Mutating an antibody Fv against a Burkholderiaceae coil-containing protein

The target was a coil-containing protein from Burkholderiaceae, possibly represented by just one of its domains. The site consisted of helical surfaces and nearby loop residues.

Target sequence: MNHRQLEKDIEHLEHVITRISGEDRIPLAYWRSRVDSVLTAELVPSQAQRVKRLNEALQALEARTKRIE

The binder was an antibody Fv, made of the variable domains of a heavy chain (HC) and a light chain (LC).

Starting sequences: VH: QVQLVQSGAEVKKPGASVKVSCKASGYTFTDDDMHWVRQAPGQGLEWMGYIIPSYGAAKYNEKFKGKATMTSDTSASTAYMELSSLRSDDTAVYYCARLDLKEMSMDYWGQGTTVTVSS VL: DIVMTQSPSTLSASVGDRVTITCKASQSVRRFLAWYQQKPGKAPKLLISDASTLRSGVPSRFSGSGSGTEFTLTISSLQPDDFATYFCQQLNDLPFTFGQGTKLEIK

Structure prediction before any mutation:
Amino acid sequence: MNHRQLEKDIEHLEHVITRISGEDRIPLAYWRSRVDSVLTAELVPSQAQRVKRLNEALQALEARTKRIE
Amino acid sequence: QVQLVQSGAEVKKPGASVKVSCKASGYTFTDDDMHWVRQAPGQGLEWMGYIIPSYGAAKYNEKFKGKATMTSDTSASTAYMELSSLRSDDTAVYYCARLDLKEMSMDYWGQGTTVTVSS
Amino acid sequence: DIVMTQSPSTLSASVGDRVTITCKASQSVRRFLAWYQQKPGKAPKLLISDASTLRSGVPSRFSGSGSGTEFTLTISSLQPDDFATYFCQQLNDLPFTFGQGTKLEIK
Repeated sequence: MNHRQLEKDIEHLEHVITRISGEDRIPLAYWRSRVDSVLTAELVPSQAQRVKRLNEALQALEARTKRIE
Repeated sequence: QVQLVQSGAEVKKPGASVKVSCKASGYTFTDDDMHWVRQAPGQGLEWMGYIIPSYGAAKYNEKFKGKATMTSDTSASTAYMELSSLRSDDTAVYYCARLDLKEMSMDYWGQGTTVTVSS
Repeated sequence: DIVMTQSPSTLSASVGDRVTITCKASQSVRRFLAWYQQKPGKAPKLLISDASTLRSGVPSRFSGSGSGTEFTLTISSLQPDDFATYFCQQLNDLPFTFGQGTKLEIK
């Protein structure tokens, strides 16, 4: 497992997530797919905590979109 | 300048396999995802799936699971798609396209690789 | 899967005409809709993302509008270089799906 490459992916997702906040302009299905991919990786504890926060942020956005629909 | 250069045309017999390459330049290969799209002769475009080059995970359109295998080699900045158990209806042009994660758009496409499957 | 249906399938027009191509989604794709131009033997070229955002280097005679289930691509004054096939694509749900295409021909 290349932990350096995984760390870069997590950092990228963190930058994207801050842009998602408060907006319905992000295609949630794709970002769900991306976060799910990282969730299945072997993460060190600090990475696991960060990905959990990403997943929770995405879940909140998904719930907001579902409520509107 | 972002550029995607694909491997050349292939003629294959039914039952064979083929591996198409897509070499990226002009951007950091691991920053964005690589998608694959096919176009059968005289027909529309069909999304096949994508590879995450940063750690090699692929996601497939269900229609192409078992048919396509997507991989990448980050040291070569190259994405690959292998098609197995080729049939005549796999004849198509296969494109790689970069998904720019910041803009969420398929902004750069390879020139296409024609795969012809015939007896 | 979300079905994208374009109309018309073929459109004949003259240089200087205003043309409009419509893309209808089987369910809402919100604003996650792209338009592409494709010439024979060439890869698709991205014209418009997010329903209405014109990509850098694309002439301003191209514009896009719509949200939800109905979208339009408009070419305000048709030029010889614009005769091509046009596709819409939704990026709201996986699998991403394309419209069947609209062939714009010289009259």

Structures and binding effects alike were computed, and none was measured. Binder residues are marked HC or LC, and numbering runs sequentially along each chain. Each step was built on and compared with the best design so far, called the reference.

The first step was HC Asp33Ile, in CDR-H1. The aspartate had hydrogen-bonded to target Tyr30 and lain against target Arg34 in a salt bridge. The mutation was a predicted loss for binding. No reliable complex emerged, but isoleucine could supply neither polar interaction, which probably explained the loss.

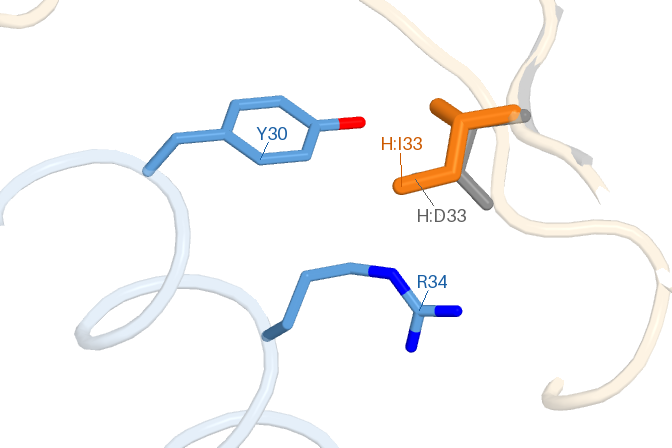
HC Asp33Ile beside target Tyr30 and Arg34, with the old side chain gray, the new one orange and target residues blue. Each close-up shows one of several predicted models, with close polar atoms joined by dashes; the text follows the consensus of the predictions, so the two can differ.

HC Asp33Arg replaced the same partner of target Tyr30 and Arg34. Computationally, this binder compared very unfavorably with the reference. Its placement was uncertain, though a long, positive side chain would be expected to repel the arginine that aspartate had attracted.

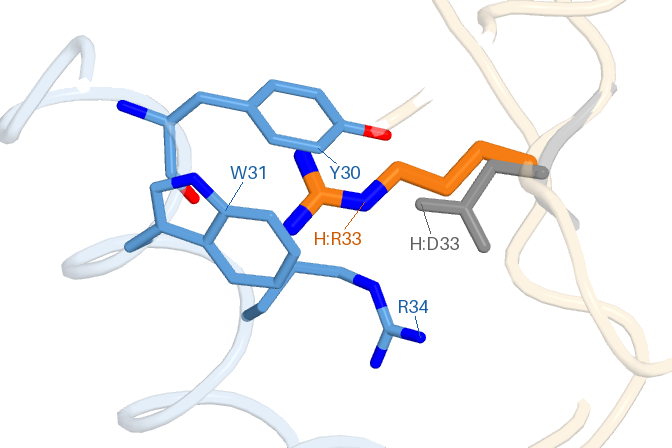
HC Asp33Arg with target Tyr30, Trp31 and Arg34.

In CDR-H3, HC Leu101Tyr changed a leucine that had rested against target His12, Tyr30 and Trp31. The prediction made it a loser for binding the target. The new contacts could not be established; the larger, more rigid phenol may have fitted poorly among those target rings.

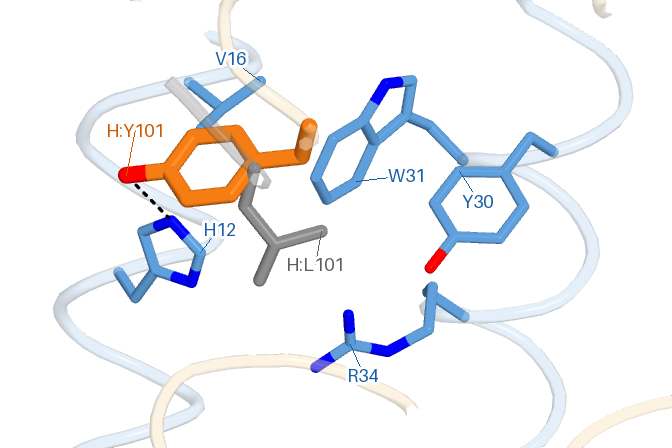
HC Leu101Tyr among target His12, Tyr30 and Trp31.

LC Phe32Tyr added a hydroxyl to a CDR-L1 ring that had lain along the target loop at Arg25, Ile26 and Pro27. Set against the reference, the variant's modelled binding was judged far worse. There was no dependable structure to inspect. One possibility was that the hydroxyl found neither room nor a hydrogen-bond partner against the loop.

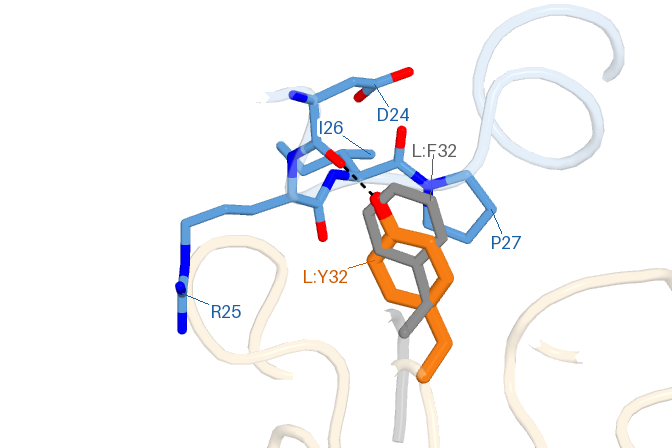
LC Phe32Tyr beside target Arg25, Ile26 and Pro27.

LC Leu94Phe enlarged a CDR-L3 residue that had touched target Tyr30. The mutation was predicted to be about neutral for binding. Phenylalanine kept that contact and also reached target Ala29 and Ser33, while LC Arg30 gained a salt bridge to target Glu69. However, hydrogen bonds from HC Tyr55 to the target Val38 backbone and from HC Thr74 to target Gln5 disappeared. Gains and losses may have cancelled, and the starting design remained the reference.

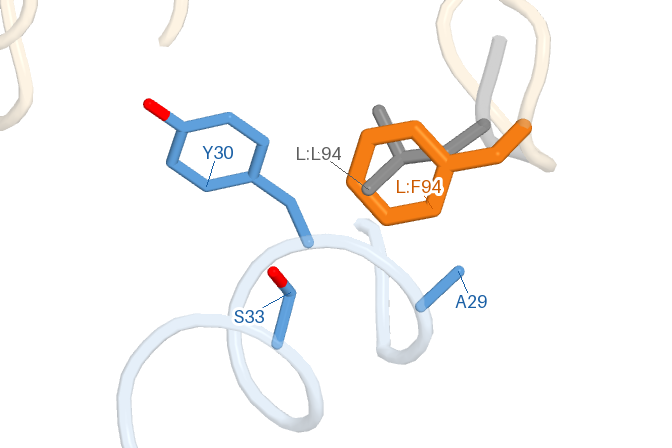
LC Leu94Phe with target Ala29, Tyr30 and Ser33.

The next step combined HC Tyr55Ser and HC Met104Phe. The CDR-H2 tyrosine had contacted target Leu6, Asp9, Ser37 and Val38, hydrogen-bonding to the backbone at Ser37 and Val38. The CDR-H3 methionine had contacted target Pro27, Tyr30 and Trp31. Computationally, the binder carrying both mutations bound favorably compared with the reference, and took its place.

HC Ser55 now touched target Met1, HC Phe104 lay against target Pro27 and Tyr30, and the bond from HC Thr74 to target Gln5 was lost. Aromatic rings often sit well against proline and tyrosine, and serine may have eased the fit of CDR-H2, but this comparison could not divide the credit.

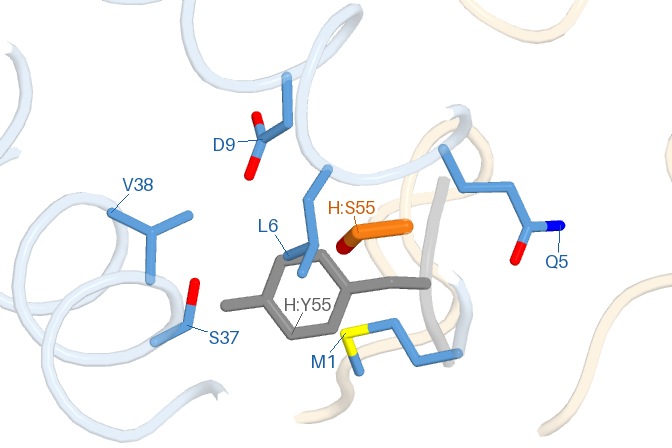
HC Tyr55Ser with target Met1, Leu6, Asp9, Ser37 and Val38.

On this background, HC Asp33Asn put an amide in place of the carboxylate that had engaged target Tyr30 and Arg34. It was a heavy loser in predicted binding, and gave no trustworthy complex. Because asparagine is close to aspartate in size and can still form hydrogen bonds, the result pointed to the negative charge as the important feature, in agreement with the isoleucine and arginine variants.

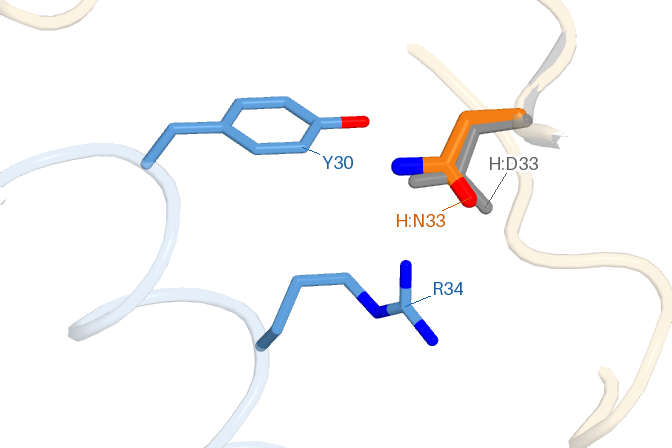
HC Asp33Asn beside target Tyr30 and Arg34.

HC Ile52Val trimmed one carbon from a CDR-H2 side chain that had leaned on target Arg34. Its computed binding was judged better than that of the reference, and the mutation was carried forward. Valine still touched the same arginine, so the contacts did not explain the gain.

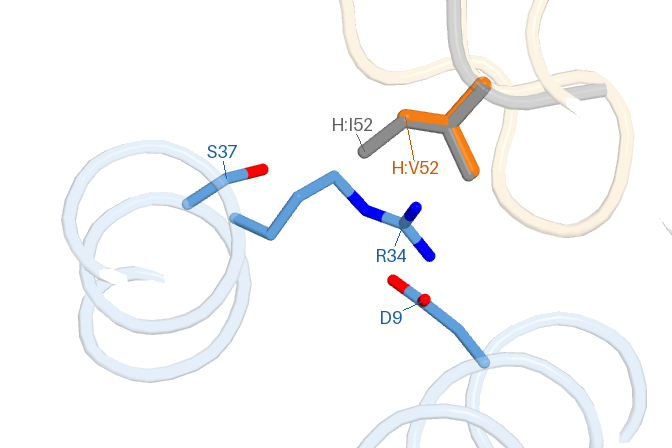
HC Ile52Val with target Asp9, Arg34 and Ser37.

HC Asp33Tyr and HC Val52Asp were then made together. The aspartate had bonded to target Tyr30 and Arg34, and the valine had touched that arginine. The pair was a large predicted loss for binding, with no well-defined arrangement on the target. An acid at HC position 52 apparently could not stand in for the one removed, although either mutation might have done the damage.

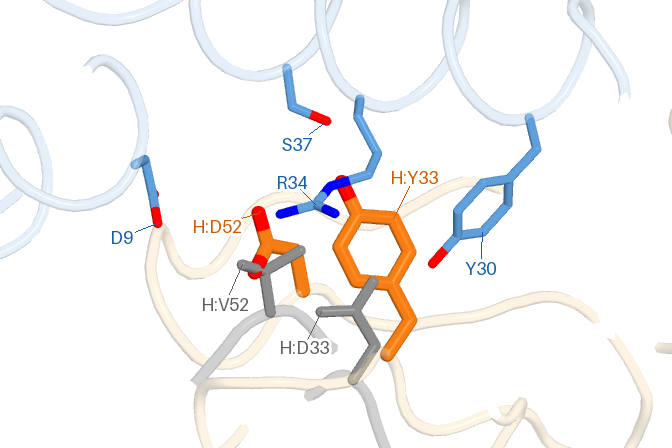
HC Asp33Tyr and HC Val52Asp with target Asp9, Tyr30, Arg34 and Ser37.

HC Phe104Trp enlarged the ring that had lain against target Pro27 and Tyr30. In the calculation, this binder bound much less favorably than the reference. Tryptophan retained those neighbors and added target Trp31, so the contacts alone did not account for the decline. The bulky indole may have strained the local fit; touching more of a target does not necessarily mean fitting it better.

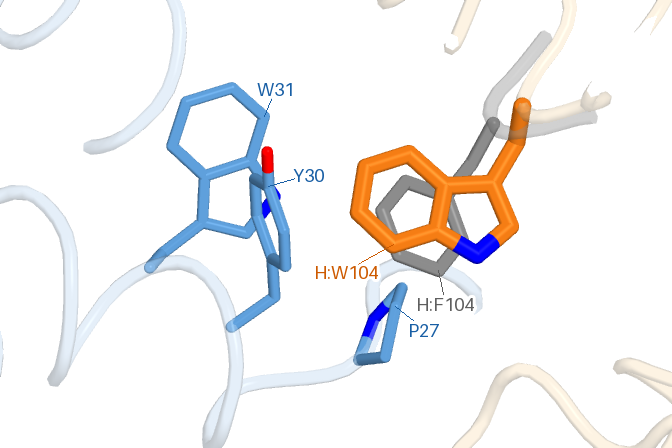
HC Phe104Trp among target Pro27, Tyr30 and Trp31.

HC Ser55Tyr restored the original residue where serine had by then been touching target Met1 and Asp9. The reversal was a predicted loser for binding. Tyrosine contacted target Leu6 and Asp9 without recovering its earlier backbone hydrogen bonds. This step isolated one half of the earlier double mutation: with HC Val52 and Phe104 present, serine was preferred, perhaps because it let the loop settle more easily against the helix.

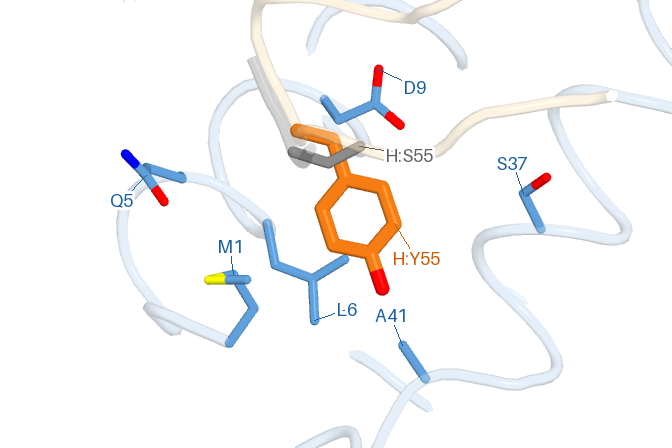
HC Ser55Tyr with target Met1, Leu6, Asp9 and Ser37.

HC Tyr50Glu replaced a CDR-H2 ring that had pressed against target Tyr30 and Arg34 and hydrogen-bonded to target Ser33. Weighed against the reference, its predicted binding was judged far worse. The variant could not be placed reliably. Glutamate might in principle have paired with the arginine, but the tyrosine's broad surface and hydrogen bond were probably worth more.

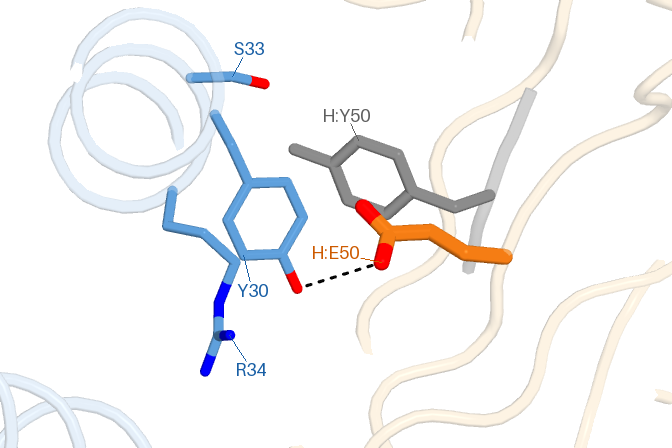
HC Tyr50Glu beside target Tyr30, Ser33 and Arg34.

Another step joined HC Phe104Leu with LC Asp93Glu. The phenylalanine had contacted target Pro27 and Tyr30, whereas the CDR-L3 aspartate had only grazed target Ala29. Together they were a large computed loss for binding, and the geometry was left unresolved. Losing the aromatic ring was a plausible cause, but a contribution from the longer LC acid could not be excluded.

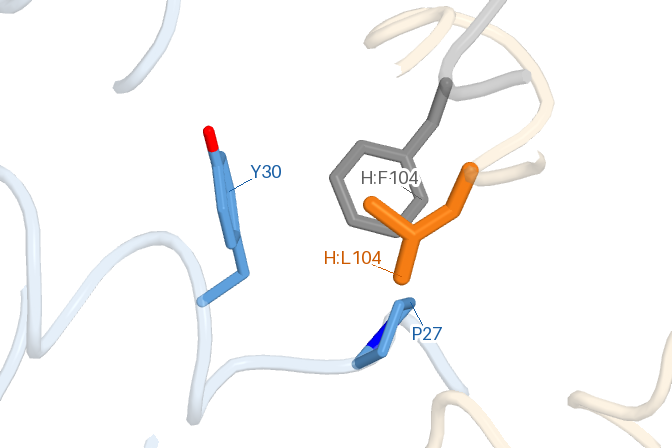
HC Phe104Leu with target Pro27 and Tyr30.

LC Arg30Ser shortened a CDR-L1 residue that, in the reference, had hydrogen-bonded to the target Ile26 backbone and formed a salt bridge with target Glu69. Computationally, this binder bound far more favorably, and it became the reference. Serine gave up those interactions and merely brushed target Arg25. Elsewhere, hydrogen bonds appeared between HC Ser54 and target Asp9, and between the HC Leu101 backbone and target Arg19. Removing bulk and positive charge near target Arg25 may have allowed the whole Fv to seat better.

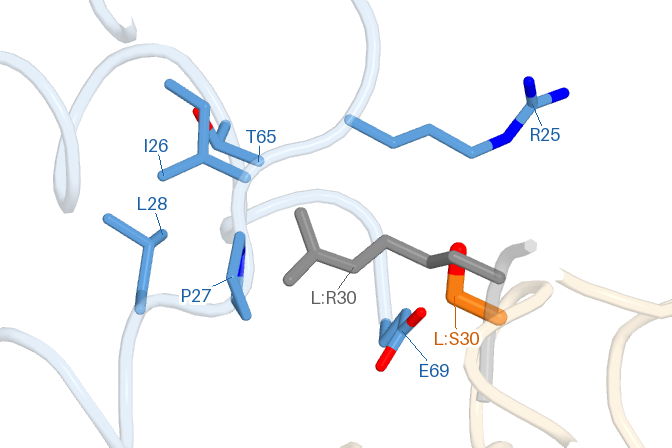
LC Arg30Ser with target Arg25, Ile26 and Glu69.

HC Leu99Glu and LC Phe96Leu together altered CDR-H3 and CDR-L3 residues that had both rested against target Tyr30. By prediction, the pair was a loser by a wide margin, and no credible complex was obtained. A buried charge, the loss of an aromatic neighbor, or both could have spoiled the enclosure of that tyrosine.

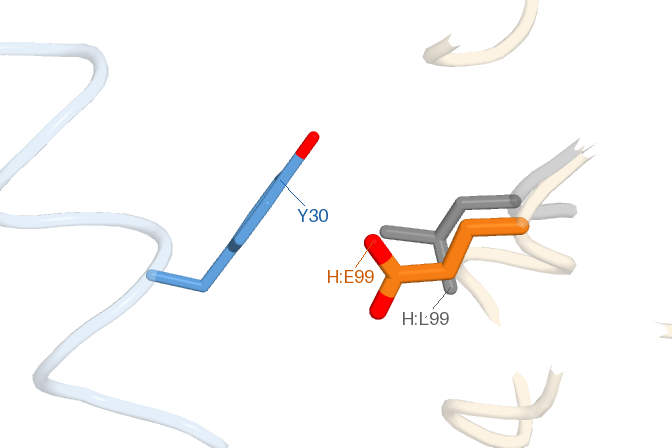
HC Leu99Glu beside target Tyr30.

The best design overall carried HC Ile52Val, HC Tyr55Ser, HC Met104Phe and LC Arg30Ser. Its predicted binding was far better than that of the starting design, and its interface was modelled with confidence.

Final sequences: VH: QVQLVQSGAEVKKPGASVKVSCKASGYTFTDDDMHWVRQAPGQGLEWMGYIVPSSGAAKYNEKFKGKATMTSDTSASTAYMELSSLRSDDTAVYYCARLDLKEFSMDYWGQGTTVTVSS VL: DIVMTQSPSTLSASVGDRVTITCKASQSVSRFLAWYQQKPGKAPKLLISDASTLRSGVPSRFSGSGSGTEFTLTISSLQPDDFATYFCQQLNDLPFTFGQGTKLEIK

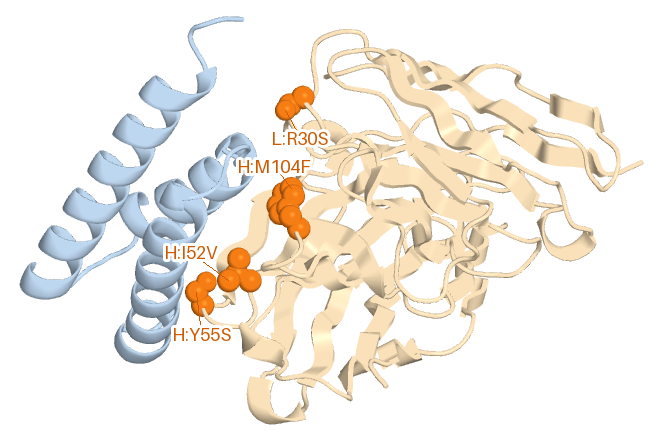
The whole final complex, with the target pale blue, the binder pale orange and side chains that differ from the start shown as orange spheres.

Taken together, the predictions favored a binder built around target Tyr30 and Arg34. HC Asp33 engaged both and was preferred to every replacement tried, apparently for its short, negative side chain. Target Tyr30 was further surrounded by HC His35, Tyr50, Leu99, Leu101 and Phe104 and by LC Phe96, a largely aromatic and aliphatic lining. Single mutations supported tyrosine over glutamate at HC 50, leucine over tyrosine at HC 101 and phenylalanine over tryptophan at HC 104, although phenylalanine was never compared separately with the original methionine. Against the target loop, LC 32 favored phenylalanine over tyrosine.

Around this core, the predictions favored smaller side chains: valine at HC 52, and serine at HC 55 and LC 30. They argued against removing or reversing the charge at HC 33, putting acids into the lining around target Tyr30, and adding bulk at HC 101, HC 104 or LC 32.